The starting design is an 89-residue minibinder that lays its second and third helices, and the loops and short strand that follow, against a largely helical face of an Rha family transcriptional regulator from Mannheimia granulomatis. All structures here are predictions, and every effect on binding is judged from those computed complexes rather than measured.

Target sequence: MHTKLIQLIHIGKEQLGMDEETYRSLLRQQFGKSSSKELKENELRQLIATLQQKGAKIRLPQMRTTLTPLQRKLWAVWKSTADEATNNALNAYVVRMGIDMRWNQLNNQQATFVLETLKQWQRRLGDKYE

Starting binder sequence: MNIDIKEVEKEAREVFKELRKIKDAEERNKLGFQLQQKYYNLVKDDEKLRDEIVRLFVRVMDIYLGFAEPPYKDENGDWTPFNEPYKLQ

Folding the sequences together gives this model.
Amino acid sequence: MHTKLIQLIHIGKEQLGMDEETYRSLLRQQFGKSSSKELKENELRQLIATLQQKGAKIRLPQMRTTLTPLQRKLWAVWKSTADEATNNALNAYVVRMGIDMRWNQLNNQQATFVLETLKQWQRRLGDKYE
Amino acid sequence: MNIDIKEVEKEAREVFKELRKIKDAEERNKLGFQLQQKYYNLVKDDEKLRDEIVRLFVRVMDIYLGFAEPPYKDENGDWTPFNEPYKLQ
Repeated sequence: MHTKLIQLIHIGKEQLGMDEETYRSLLRQQFGKSSSKELKENELRQLIATLQQKGAKIRLPQMRTTLTPLQRKLWAVWKSTADEATNNALNAYVVRMGIDMRWNQLNNQQATFVLETLKQWQRRLGDKYE
Repeated sequence: MNIDIKEVEKEAREVFKELRKIKDAEERNKLGFQLQQKYYNLVKDDEKLRDEIVRLFVRVMDIYLGFAEPPYKDENGDWTPFNEPYKLQ
């Protein structure tokens, strides 16, 4: 995985036309390091996200890890709550809850929290139409 | 470790009364979630108490911060998954 992330960063750099000096300045500013080879996997993922925000058209090889039981339940409740339950809409909801992560990356605490907020909304919607 | 849920709720209410003064809903919700993490981590492996902590914070944060709005369609027919409250604040 680490090598693949470095390859994606190289591709993103080239897509943005980012010269080496600018790239190394970004690494120092964001991570305090001089080379992407010094970055841990989590930091490489953060760098890829930064390049994507700057306009690079690269995709993480999203090895869709098996969803946790809570993540599966969260998705099911989301689908039952919204008429057009998209991934983007759920991710926006998670960010609004103060959790800057994608819904399929939430740990158990985070997933439980978001799930309980949706259950509270479902109760309110039920009360409204009863 | 023994956690008194009533004392946790009292602290949460006091903190959230101050947090709701922050206009940026994402920022205030982030700070509120950090307080929840403190207590969630204190209860370690007690699954029932962890769930009680989460439900407590969902309820209290909703009362004071209003972040759990129902999704609805706007005037253009577009979904606002949580009433885009970060635009309303």

The binder's Phe33, Gln36, Val54, Val58 and Met61 gather around the target's Phe113. Binder Asn29 hydrogen-bonds to the backbone of target Arg96, and binder Asp62 forms a salt bridge with target Arg124. The loop after helix 3 runs over the target's Met97 and Trp121. Each trial mutates the parent sequence, meaning the best design so far, and is compared with it.

Trial 1 is A25E+Y40E, both in helix 2. Ala25 only grazes the target's Arg96, while Tyr40 rests against target Gln109. Predicted affinity is much lower, and the variant cannot be placed reliably on the target. Trading an aromatic face for a carboxylate may remove useful packing, though either mutation could be responsible.

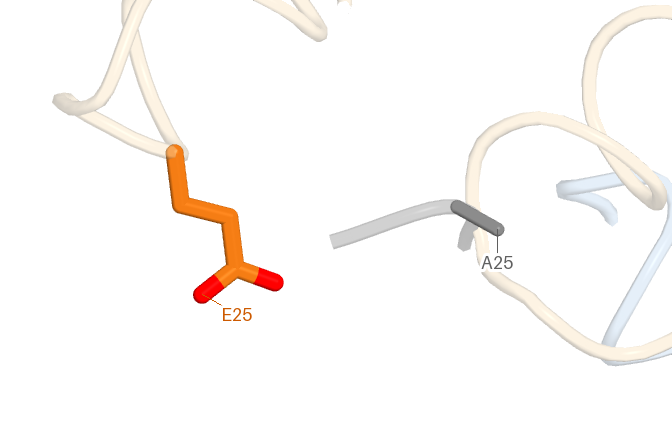
A25E laid onto the parent's pose, with the old side chain gray and the new one orange; target residues, blue in these close-ups, are too distant to appear here. In every panel, a dashed line is a polar contact in that particular model; only those that persist from model to model count as bonds in the text.

Trial 2 makes A25Q+V58I. Ala25 again starts with little contact, whereas Val58 in helix 3 sits against the target's Phe113, Glu116 and Thr117. The pair lowers predicted affinity and leaves the binding position uncertain. Isoleucine's extra carbon might crowd a snug site, but its effect cannot be separated from that of Gln25.

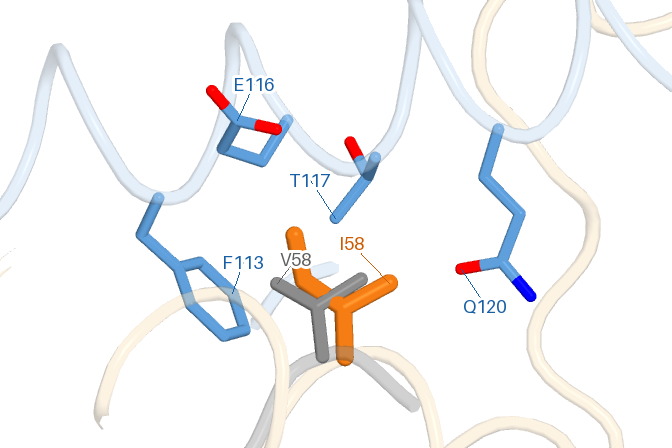
V58I laid onto the parent's pose, with target Phe113, Glu116, Thr117 and Gln120.

In trial 3, Q36Y replaces a helix 2 glutamine that leans on the target's Phe113. Predicted affinity is higher, and Q36Y joins the parent sequence. Tyr36 packs against both Phe113 and Gln109 of the target and hydrogen-bonds to the Gln109 backbone, while binder Gln37 also reaches Gln109. A broad ring with a polar tip seems to suit this mixed surface, outweighing the loss of binder Val54's contact with Phe113 and binder Ala68's hydrogen bond to target Trp121.

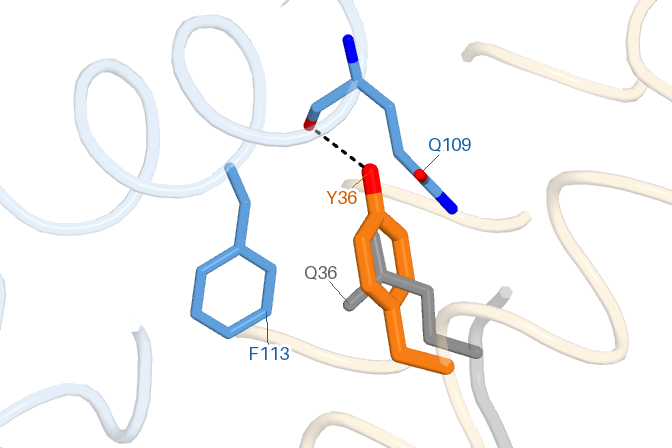
Q36Y with target Gln109 and Phe113.

Trial 4, Y36K+F67K, changes that tyrosine along with Phe67, a loop residue lying on the target's Met97, Phe113 and Thr117. The result is a far lower predicted affinity, with no dependable model of the complex. Two rings give way to flexible, charged chains beside largely nonpolar target side chains, which probably costs packing at one or both sites.

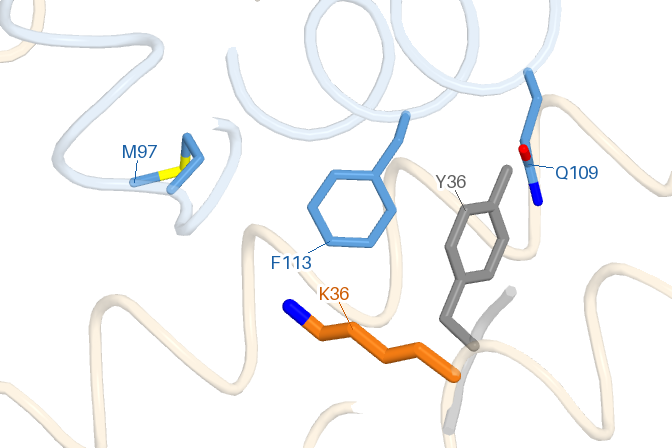
Y36K laid onto the parent's pose, with target Met97, Gln109 and Phe113.

Trial 5 combines N29S+F67H. Asn29 bonds to the backbone of target Arg96 and touches Met97, and Phe67 covers the patch just described. Predicted affinity rises, so both mutations are carried forward. Ser29 keeps the backbone bond, and His67 adds another to Arg96 while packing against Arg96 and Met97. Further along the binder loop, Ala68 meets target Gln120, and the backbones of Ala68 and Glu69 bond to target Arg124 and Arg96, respectively. A smaller, polar ring may let the loop settle into more hydrogen bonds, although the serine could share the credit.

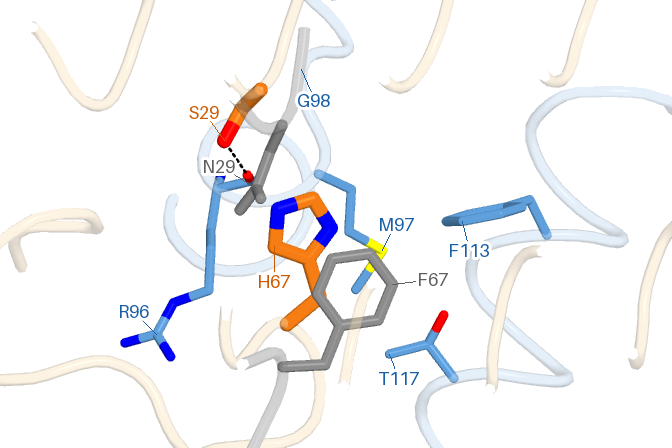
N29S+F67H with target Arg96, Met97, Gly98, Phe113 and Thr117.

Trial 6 tests Y36L+P81D. Tyr36 holds the target's Gln109 and Phe113, while loop residue Pro81 lies against target Ala92, Val95 and Arg96 and bonds to Arg96 through its backbone. Predicted affinity falls steeply, and no convincing pose emerges. Leucine cannot supply tyrosine's hydroxyl, and aspartate puts a charge where a rigid, nonpolar ring sat, so either could be harmful.

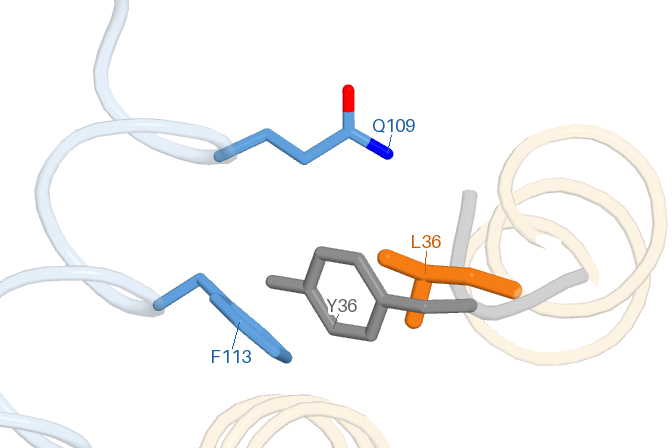
Y36L laid onto the parent's pose, with target Gln109 and Phe113.

K73N, in trial 7, alters a strand 1 lysine that forms a salt bridge with the target's Glu84. The variant has lower predicted affinity. Shorter and uncharged, Asn73 makes no lasting contact with the target, which suggests that this charge pair at the edge of the interface is useful.

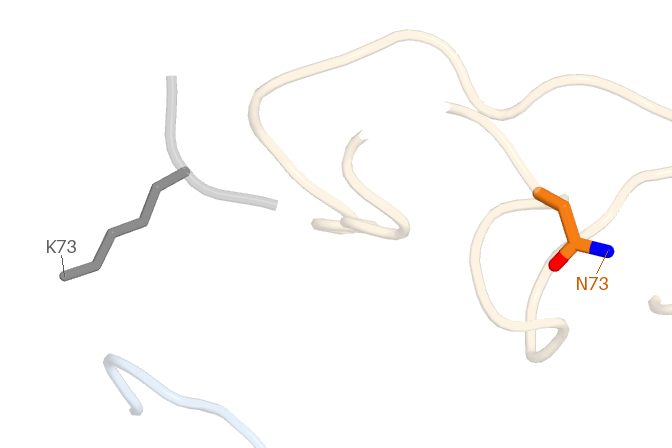
K73N with the parent binder laid onto the new pose and no target residue near enough to draw.

Trial 8 is R55L, at a helix 3 arginine that only brushes the target's Glu116. Predicted affinity goes down. Leu55 does pack against Glu116, and binder Val58 reaches target Gln120, but three other pairings disappear: binder Ala68 with Gln120, binder Glu69 with target Arg124, and binder Phe82 with target Val95. A positive charge near the glutamate may help even without a steady salt bridge.

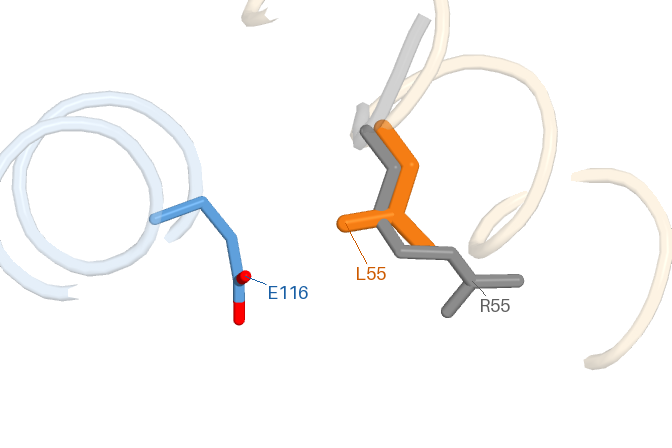
R55L with target Glu116.

Trial 9 changes both short strands with Y72Q+W79I. Tyr72 rests on the target's Arg96, and Trp79 spans target Glu84, Asn88 and Ala89. Predicted affinity is lower than the parent's. Gln72 has no steady partner, Ile79 barely reaches Ala89, and the binder's Ala68 and Glu69 lose their links to target Gln120 and Arg124. The smaller side chains probably cannot cover the surface the rings did, though their separate costs are unknown.

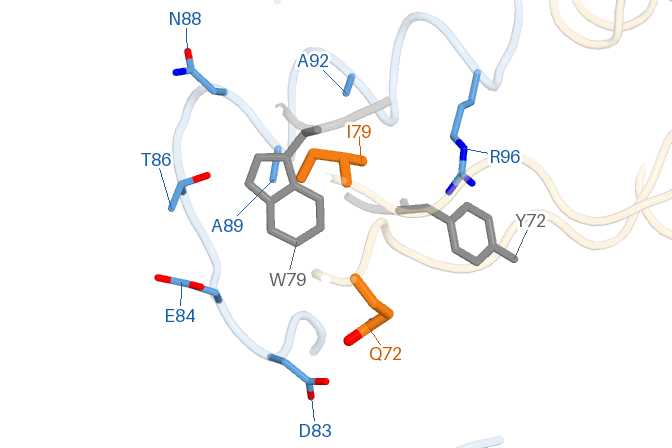
Y72Q+W79I with target Glu84, Asn88, Ala89 and Arg96 among the residues drawn.

In trial 10, Q37E+H67K replaces Gln37, which touches the target's Gln109, and His67, which engages target Arg96 and Met97. A large drop in predicted affinity follows. Glu37 hydrogen-bonds to Gln109, but Lys67 finds no stable contact and binder Ala68 leaves target Gln120. Lysine may fit poorly between the target's arginines, consistent with trial 4, yet neither trial tests it alone.

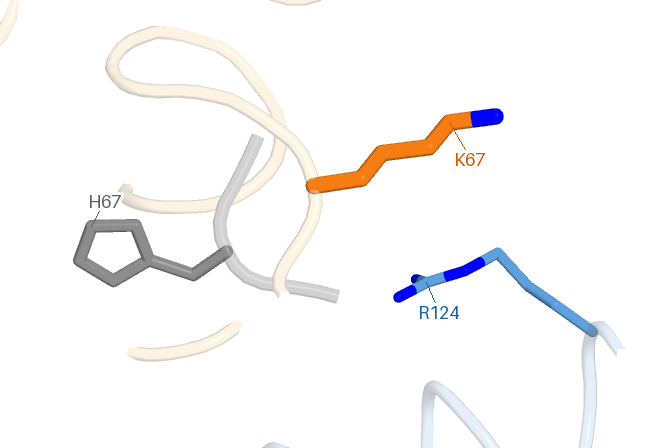
H67K with the parent binder laid onto the new pose, showing target Arg124.

Trial 11 makes the single mutation V58Q, where valine meets the target's Phe113, Glu116 and Thr117. Predicted affinity is far lower, and the binder no longer docks in a trustworthy way. The likely cause is a longer, polar side chain in a tight space suited to a compact hydrophobic one.

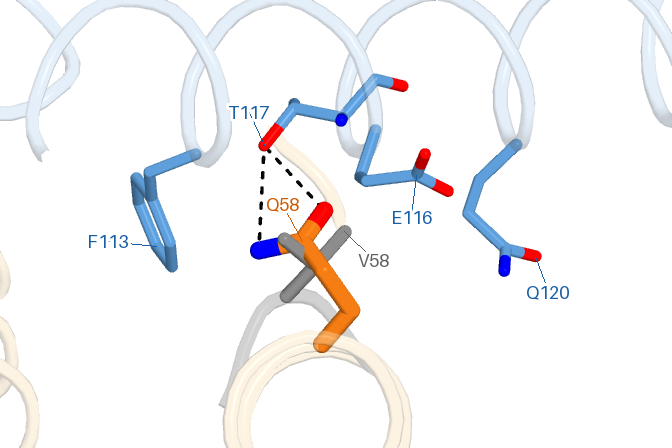
V58Q laid onto the parent's pose, with target Phe113, Glu116, Thr117 and Gln120.

Trial 12 introduces H67P+A68P. His67 contacts the target's Arg96 and Met97, while Ala68 touches target Gln120 and bonds through its backbone to Arg124. Together they give a lower predicted affinity. Pro67 moves to Arg124, and Pro68 packs on Met97 and Thr117 while keeping the backbone bond. Binder Val58 and Pro71 gain contacts, but the histidine's hydrogen bond and Glu69's salt bridge are gone. Consecutive prolines may force the loop into a less suitable shape.

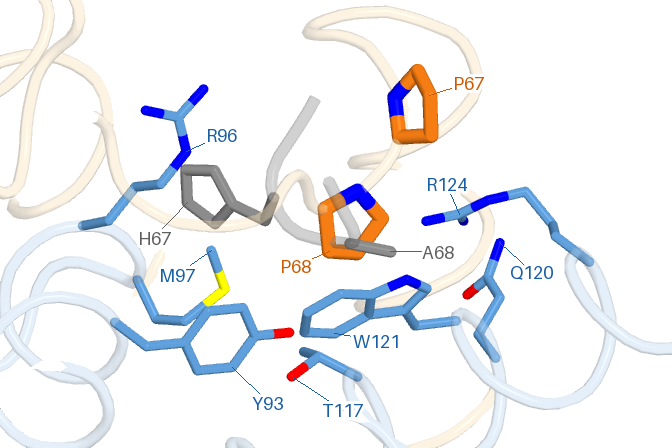
H67P+A68P with target Arg96, Met97, Thr117, Gln120 and Arg124 among the residues drawn.

E69Q, in trial 13, neutralizes a loop glutamate that forms a salt bridge with target Arg124 and bonds through its backbone to target Arg96. Predicted affinity is essentially unchanged, and the parent sequence stays as it is. Gln69 retains the backbone bond, and binder Asp62 gains a hydrogen bond to target Gln120. The salt bridge appears dispensable, so its loss is a weak explanation for the earlier declines.

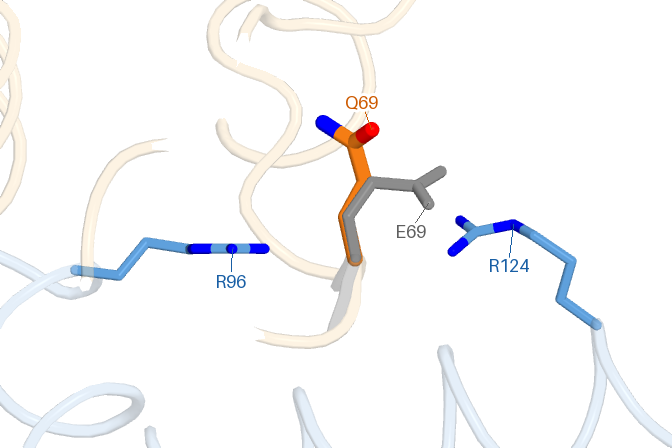
E69Q with target Arg96 and Arg124.

Trial 14 is E14R+S29N. Glu14 in helix 1 has no regular contact with the target, and Ser29 bonds to the backbone of target Arg96. Predicted affinity comes out much lower. Arg14 stays clear of the target and Asn29 keeps the bond, but the binder shifts, losing the Ala68 and Glu69 backbone bonds and the Ala68 contact with target Gln120. Asparagine served in the starting design, so it may clash with the rearranged loop, or the charge reversal may act indirectly. The contacts do not settle which.

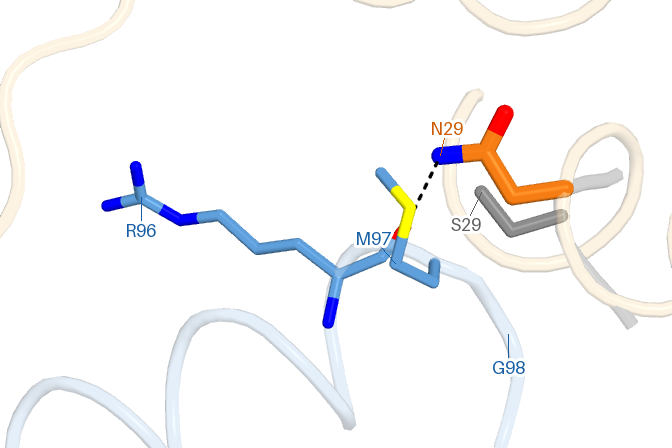
S29N with target Arg96, Met97 and Gly98.

Trial 15 pairs Y36K+P70M. Tyr36 sits on the target's Gln109 and Phe113, and Pro70 lies against target Trp121 with a backbone bond to Arg96. Here predicted affinity is far below the parent's, and the pose is unresolved. Methionine may loosen the loop and lysine gives up the ring's packing. Every replacement of Tyr36 has fared badly, though always alongside a second mutation.

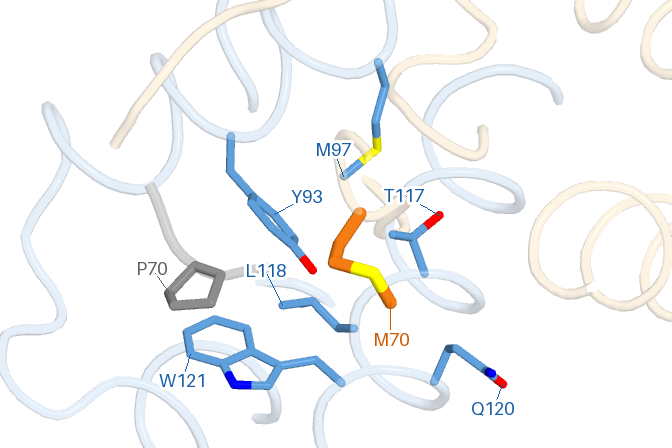
P70M laid onto the parent's pose, with target Tyr93, Met97, Thr117, Leu118, Gln120 and Trp121.

Trial 16, V58A, trims the valine that touches the target's Phe113, Glu116 and Thr117. This lowers predicted affinity. Ala58 still meets Glu116 and Thr117 but falls short of Phe113, and binder Ala68 and Glu69 lose their links to target Gln120 and Arg124. Alanine probably leaves a gap. Taken with the glutamine and the less clear-cut isoleucine results, this suggests a site closely matched to valine.

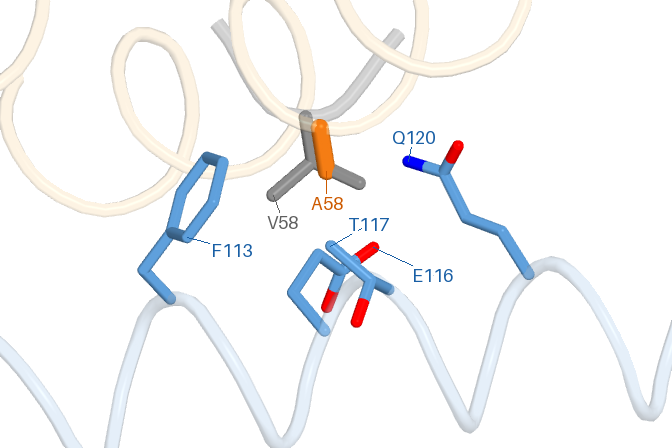
V58A with target Phe113, Glu116, Thr117 and Gln120.

Trial 17 makes F57V+F82W. Phe57 in helix 3 has only a glancing contact with the target's Phe113, and loop residue Phe82 lies on target Val95 and Arg96. Predicted affinity is higher, and both mutations are kept. Val57 makes no steady target contact, and Trp82 packs against Arg96 only. Elsewhere, binder Tyr36 bonds to the Phe113 backbone, binder Asn41 bonds to target Gln109, and binder Arg59 meets target Gln120, while the Ala68 contact with Gln120 and the Glu69 salt bridge to Arg124 are lost. The smaller valine may let the helices reseat, or the larger ring may suit the arginine better; the trial cannot distinguish these.

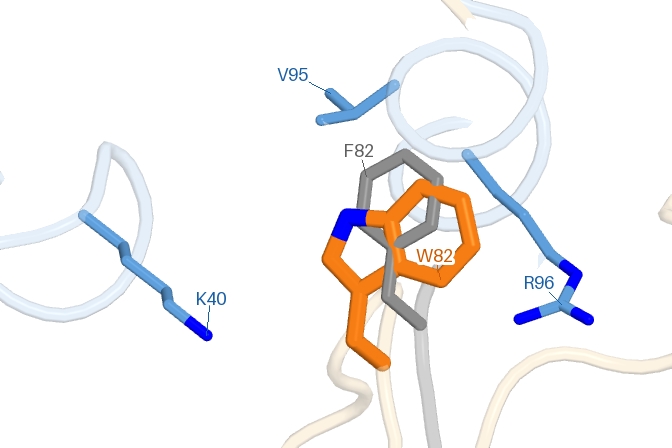
F82W with the parent binder laid onto the new pose, showing target Lys40, Val95 and Arg96.

The best design overall carries N29S+Q36Y+F57V+F67H+F82W. Its interface is modelled with confidence, and its predicted affinity is much higher than that of the starting design.

Final binder sequence: MNIDIKEVEKEAREVFKELRKIKDAEERSKLGFQLYQKYYNLVKDDEKLRDEIVRLVVRVMDIYLGHAEPPYKDENGDWTPWNEPYKLQ

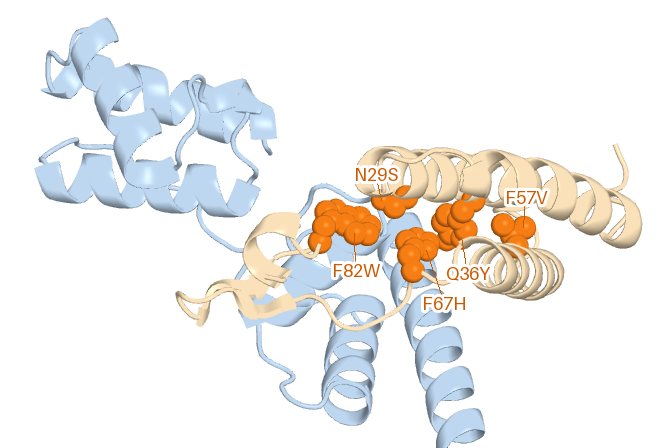
The whole final complex, with the target pale blue, the binder pale orange and the side chains that differ from the start as orange spheres.

The predictions favor a binder that encloses the target's Phe113 and hydrogen-bonds to the surface around it. The clearest preferences are tyrosine at binder position 36, offering a ring and a hydroxyl to target Gln109 and Phe113, and a compact hydrophobic valine at 58, with Phe33 and Met61 completing the cluster. Around target Arg96 and Met97, the favored combination is a small polar Ser29, a polar ring in His67, and a loop whose backbone can bond to target Arg96 and Arg124. Paired mutations also lend support to keeping Pro70 and Pro81, aromatic residues at 40, 72 and 79, and Val57 together with Trp82.

Positive side chains are favored at binder positions 73 and 55, near the target's Glu84 and Glu116, whereas the charge at 69 seems optional. The predictions argue against shrinking Val58 or making it polar and, less directly, against lysine at 36 or 67, consecutive prolines at 67 and 68, and swapping the interface's broad rings for small or charged side chains.